How does a small protein grip a surface that mixes acid and grease? The site here, on a transporter from Sulfurimonas sp. (possibly just one domain of it), sets glutamates and lysines among leucines, an isoleucine and exposed backbone. A binder has to cover the oily parts while finding partners for the polar groups it buries.

The target sequence: MSQFQASIINIQKHDALHIVTFQTEAFTLHMMSLELDEKISVGTKVLLGVKASSVAIAKAFSGELSYANQLELEVHKIQEGELLCSLELKAQNFELESIITLGSKNRMKLQVADTITALIKSSDLYITEVL

The starting design, a 94-residue minibinder that meets the site with a four-stranded sheet: DERRERAERIIRRLVDALERLYPEASISVIAYIDTKKNFLILEITLRAGGRVRAVDAKAHGERGFDRALDELEDVADDLEAGAELETVSISLDD

Every structure and binding effect described here is computed, and none is measured. Each mutant is built on the best design so far and compared with it.

What happens when the binder takes E43V and G50A? The mutant scores far below the starting design, and no reliable pose emerges. Binder E43, on the second strand, lies against target K51 and hydrogen bonds to the backbone of A52 and S53 and to the S53 side chain. Valine cannot make those bonds. Alanine might also disturb the loop where binder G50 bonds to target E35, so either mutation could be responsible.

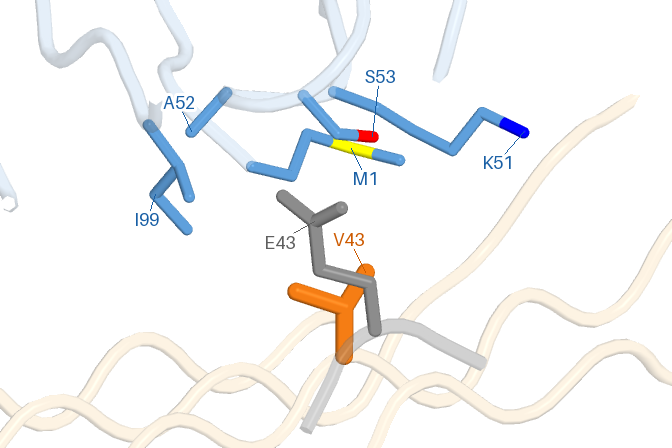
E43V near target K51, A52 and S53, with the old side chain gray, the new one orange and target residues blue. These views use one predicted model apiece and draw its polar contacts as dashes; the text goes by what most predictions agree on, which may be fewer bonds.

How do F39H and V52N fare? They are predicted to destabilize the complex severely, leaving its arrangement uncertain. Binder F39 covers target Q79, E80 and G81, while V52, on the third strand, rests on target Y126 and pairs backbones with I127. Both replacements are more polar, which may suit these packing roles poorly.

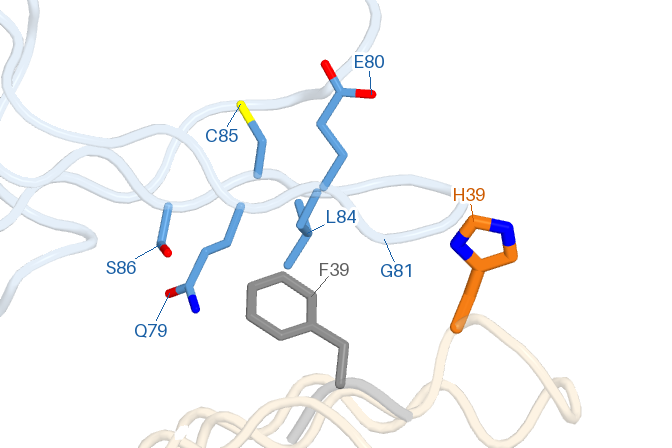
F39H, overlaid on the earlier design's pose, with target Q79, E80 and G81.

What about A48D with S91R? This pair scores above the starting design and is carried forward as the best design so far. Neither original residue has a lasting contact with the target, and neither does D48. From the fourth strand, R91 forms a salt bridge with target E97 and a hydrogen bond to the M1 backbone. A long, positive side chain plausibly suits that acidic spot, though the two mutations are never tested apart.

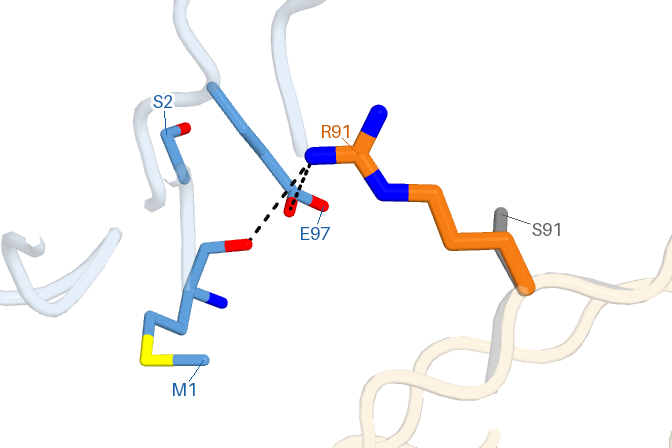
S91R beside target M1, S2 and E97.

Can the binder accommodate E43W and G49D? The mutant falls far below the best design so far, with no dependable pose. Tryptophan is much bulkier than glutamate and cannot reproduce its bonds to target A52 and S53. Binder G49 only grazes target E35, but an aspartate there could add repulsion or strain the loop.

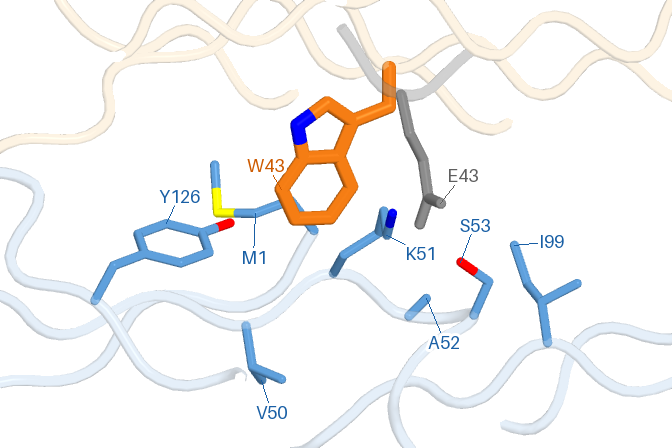
E43W among target K51, A52, S53 and I99.

What does K58F do alone? It is predicted to destabilize the complex greatly. Binder K58, on the third strand, hydrogen bonds to target Q79 and forms a salt bridge with E88. Phenylalanine keeps a contact with target E97 and adds packing against A52 and I99, but that apparently cannot repay the lost polar bonds.

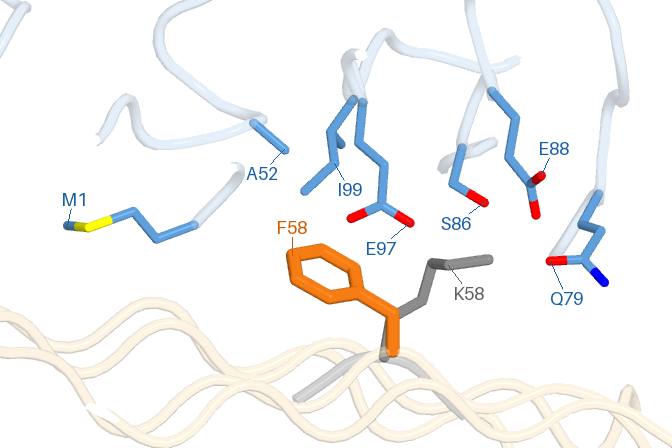
K58F with target A52, Q79, E88, E97 and I99.

How does G49N combine with D56V? The result scores far below the best design so far. Binder position 49 still only brushes target E35. V56 keeps the aspartate's packing on target M1 and removes a negative charge near E97, but loses the hydrogen bond to the M1 backbone. That bond may outweigh the repulsion, or the loop may need its glycine.

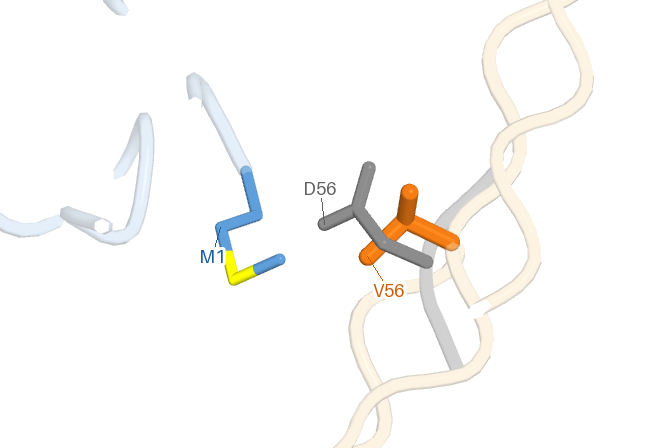
D56V next to target M1.

Does D93E make a difference? The mutant scores about level, and D93 stays. On the binder's fourth strand, either acid forms a salt bridge with target K77 and a hydrogen bond to Q79. Glutamate also avoids the close approach to target E88, with no evident benefit.

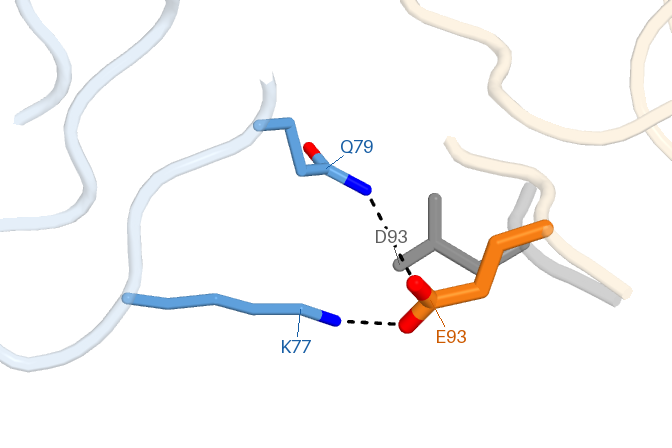
D93E facing target K77 and Q79.

What follows from E43D and K58R, which both preserve charge? A large predicted destabilization of the complex. The shorter D43 loses the hydrogen bonds to target A52 and S53. R58 forms a salt bridge with target E97 but gives up Q79 and E88, and binder R91 loses its bond to target M1. Reach and shape seem to matter as well as charge, though the blame cannot be divided.

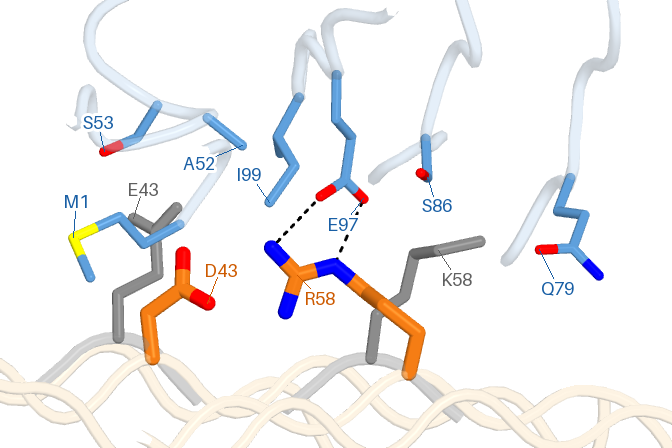
K58R and E43D with target A52, S53, Q79 and E97.

Where do Y32E and R91D leave the design? They score far below the best design so far. Binder Y32, on the first strand, bonds to the backbone of target E82 and L83 and packs against L83 and L84. E32 keeps such contacts but brings negative charge near target E82, and binder D34 and K37 lose contacts with that loop. D91 abandons target M1 and E97 and sits near E88. Both mutations put acid beside acid, a likely cost.

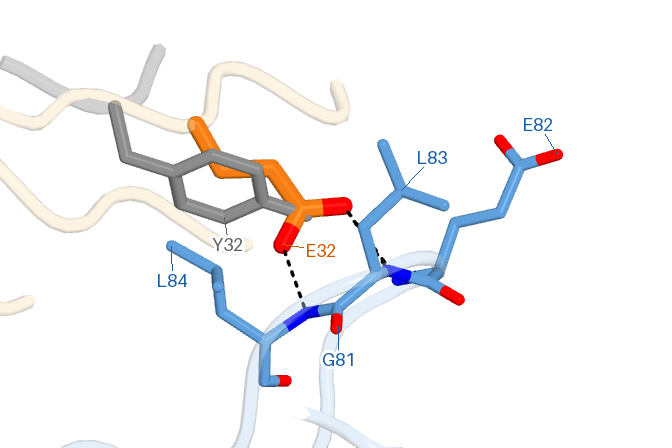
Y32E against target G81, E82, L83 and L84.

What is the effect of I30F? It is predicted to stabilize the complex, and it joins A48D and S91R in the best design so far. Binder I30, on the first strand, hardly reaches target K51 and S53. The larger ring packs against target L84, probably covering hydrophobic surface that isoleucine leaves open.

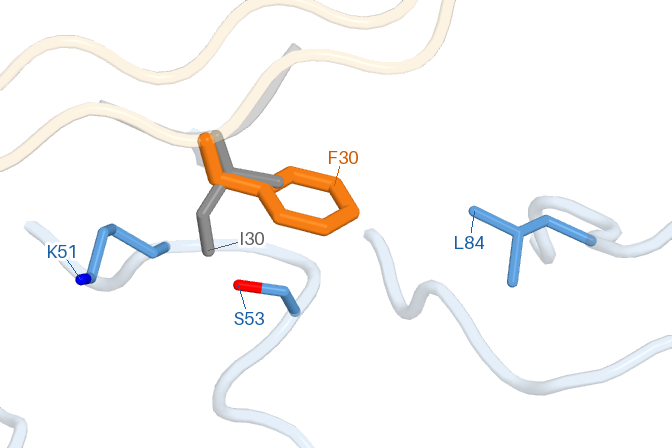
I30F with target K51, S53 and L84.

How does K58F behave with F30 in place? It scores below the best design so far, plainly though less steeply than before. The ring again meets target A52 and I99 at the expense of the bonds to Q79 and E88, and binder H60 loses a hydrogen bond to the target's E80 backbone. Seeing the same trade twice strengthens the case for lysine.

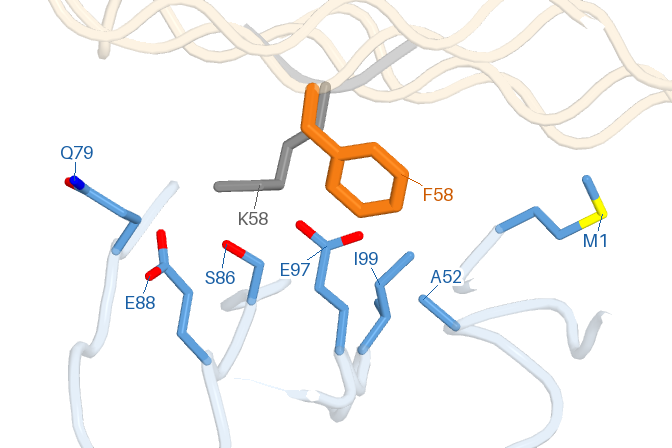
K58F in the F30 design, near target A52, Q79, E88 and I99.

What comes of D34H and E43S? The pair scores far below the best design so far and yields no trustworthy pose. Binder D34 hydrogen bonds to the backbone of target E82 despite their matching charges, and histidine may not preserve that bond. Serine is probably too short to replace the bonds from binder E43 to target A52 and S53.

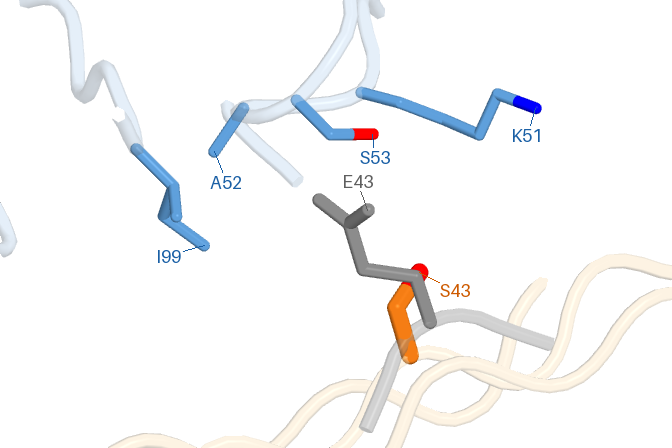
E43S beside target K51, A52, S53 and I99.

How does the third strand respond to A54L? The mutation is predicted to destabilize the complex sharply. Binder A54 touches target M1, and leucine touches both M1 and Y126, while binder H60 loses its bond to target E80. These contacts hardly explain so large a drop, but extra bulk may shift how the sheet sits.

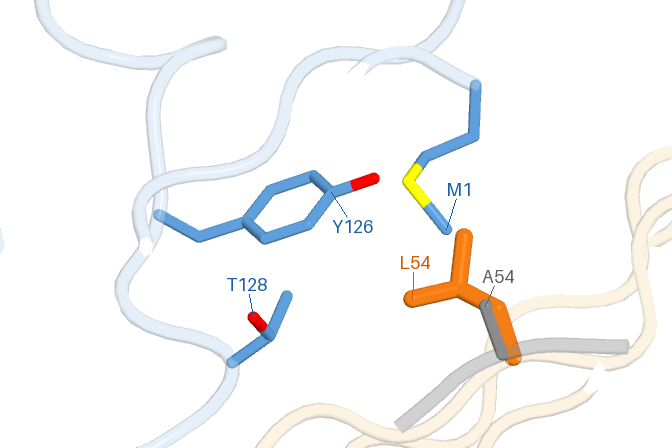
A54L with target M1, Y126 and T128.

Does R51Q change the picture? The predicted stability is essentially unchanged, and R51 is kept. This third-strand arginine hydrogen bonds to the backbone of target T128, whereas glutamine only skims that stretch of the target. The bond appears to be dispensable.

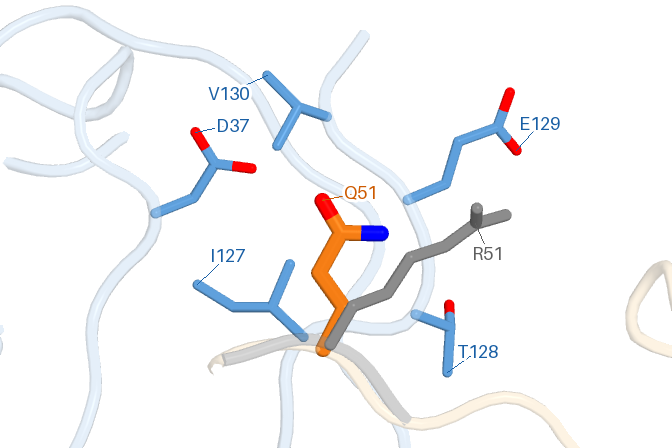
Binder R51Q near target I127, T128 and E129.

What does S89P bring to the fourth strand? It scores on a par with the best design so far and is not adopted. Binder S89 scarcely touches target M1, and proline scarcely touches M1 and Q3. Proline often disrupts strands, but this peripheral position seems to tolerate it.

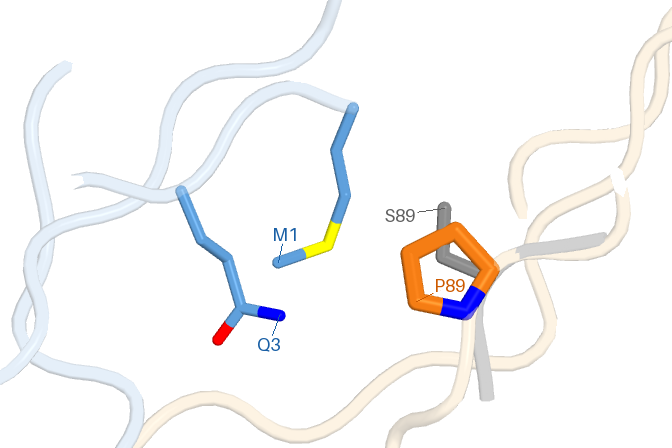
S89P beside target M1 and Q3.

And A54M, with its flexible side chain? This mutant scores below the best design so far. Methionine packs on target M1 and K51, but binder T45 loses target K51, binder R51 loses T128, and binder V52 no longer pairs backbones with I127. Together with the leucine result, this suggests that position 54 has little spare room.

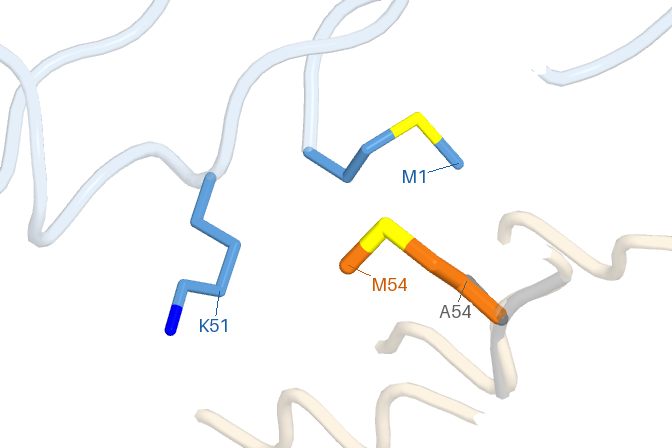
A54M with target M1 and K51.

How do Y32S and D93Y work together? They are predicted to destabilize the complex. Serine loses the tyrosine's backbone bonds to target E82 and L83 and makes only a faint contact with L84. Y93 packs on target Q79 and bonds to E97, but the K77 salt bridge disappears, as do the bonds from binder K58 to target Q79 and E88. Either set of losses could account for the decline.

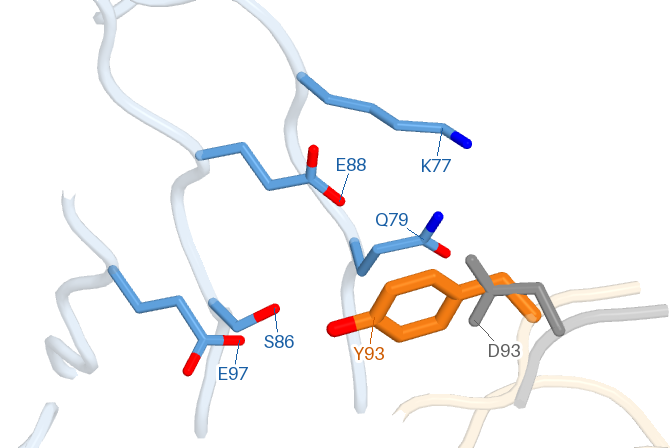
D93Y among target K77, Q79, E88 and E97.

The best design overall carries I30F, A48D and S91R. It scores far above the start, and its interface is predicted with confidence.

Its sequence: DERRERAERIIRRLVDALERLYPEASISVFAYIDTKKNFLILEITLRDGGRVRAVDAKAHGERGFDRALDELEDVADDLEAGAELETVSIRLDD

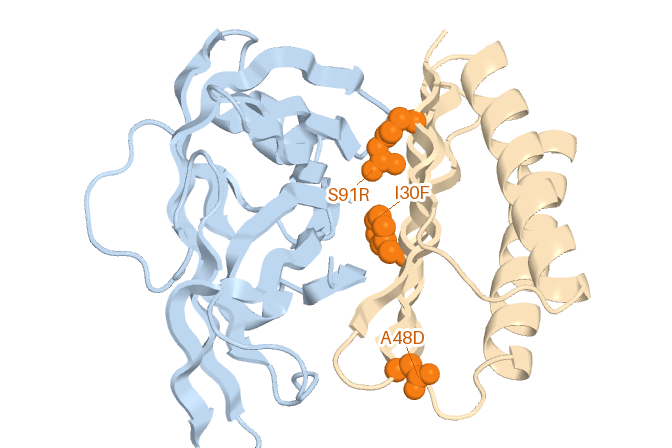
The final complex, with the target pale blue, the binder pale orange and the side chains that differ from the start as orange spheres.

For this target, the predictions favor hydrophobic packing interleaved with well-placed polar groups. The evidence from single mutations supports phenylalanine at binder position 30 against target L84, lysine at 58 for target Q79 and E88, and a small alanine at 54. Either acid serves at 93 opposite target K77, while positions 51 and 89 tolerate the substitutions tried.

Paired mutations give less certain support to binder E43 for the backbone of target A52 and S53, binder R91 for target E97, and binder D56 for target M1. They likewise favor keeping binder Y32, D34 and F39 along the target's Q79 to L84 stretch, and binder V52 against target Y126 and I127. The predictions argue against adding bulk at 54, trading the polar bonds of 58 for an aromatic ring and, more tentatively, changing the reach of 43 or placing new acids beside target E82 and E88.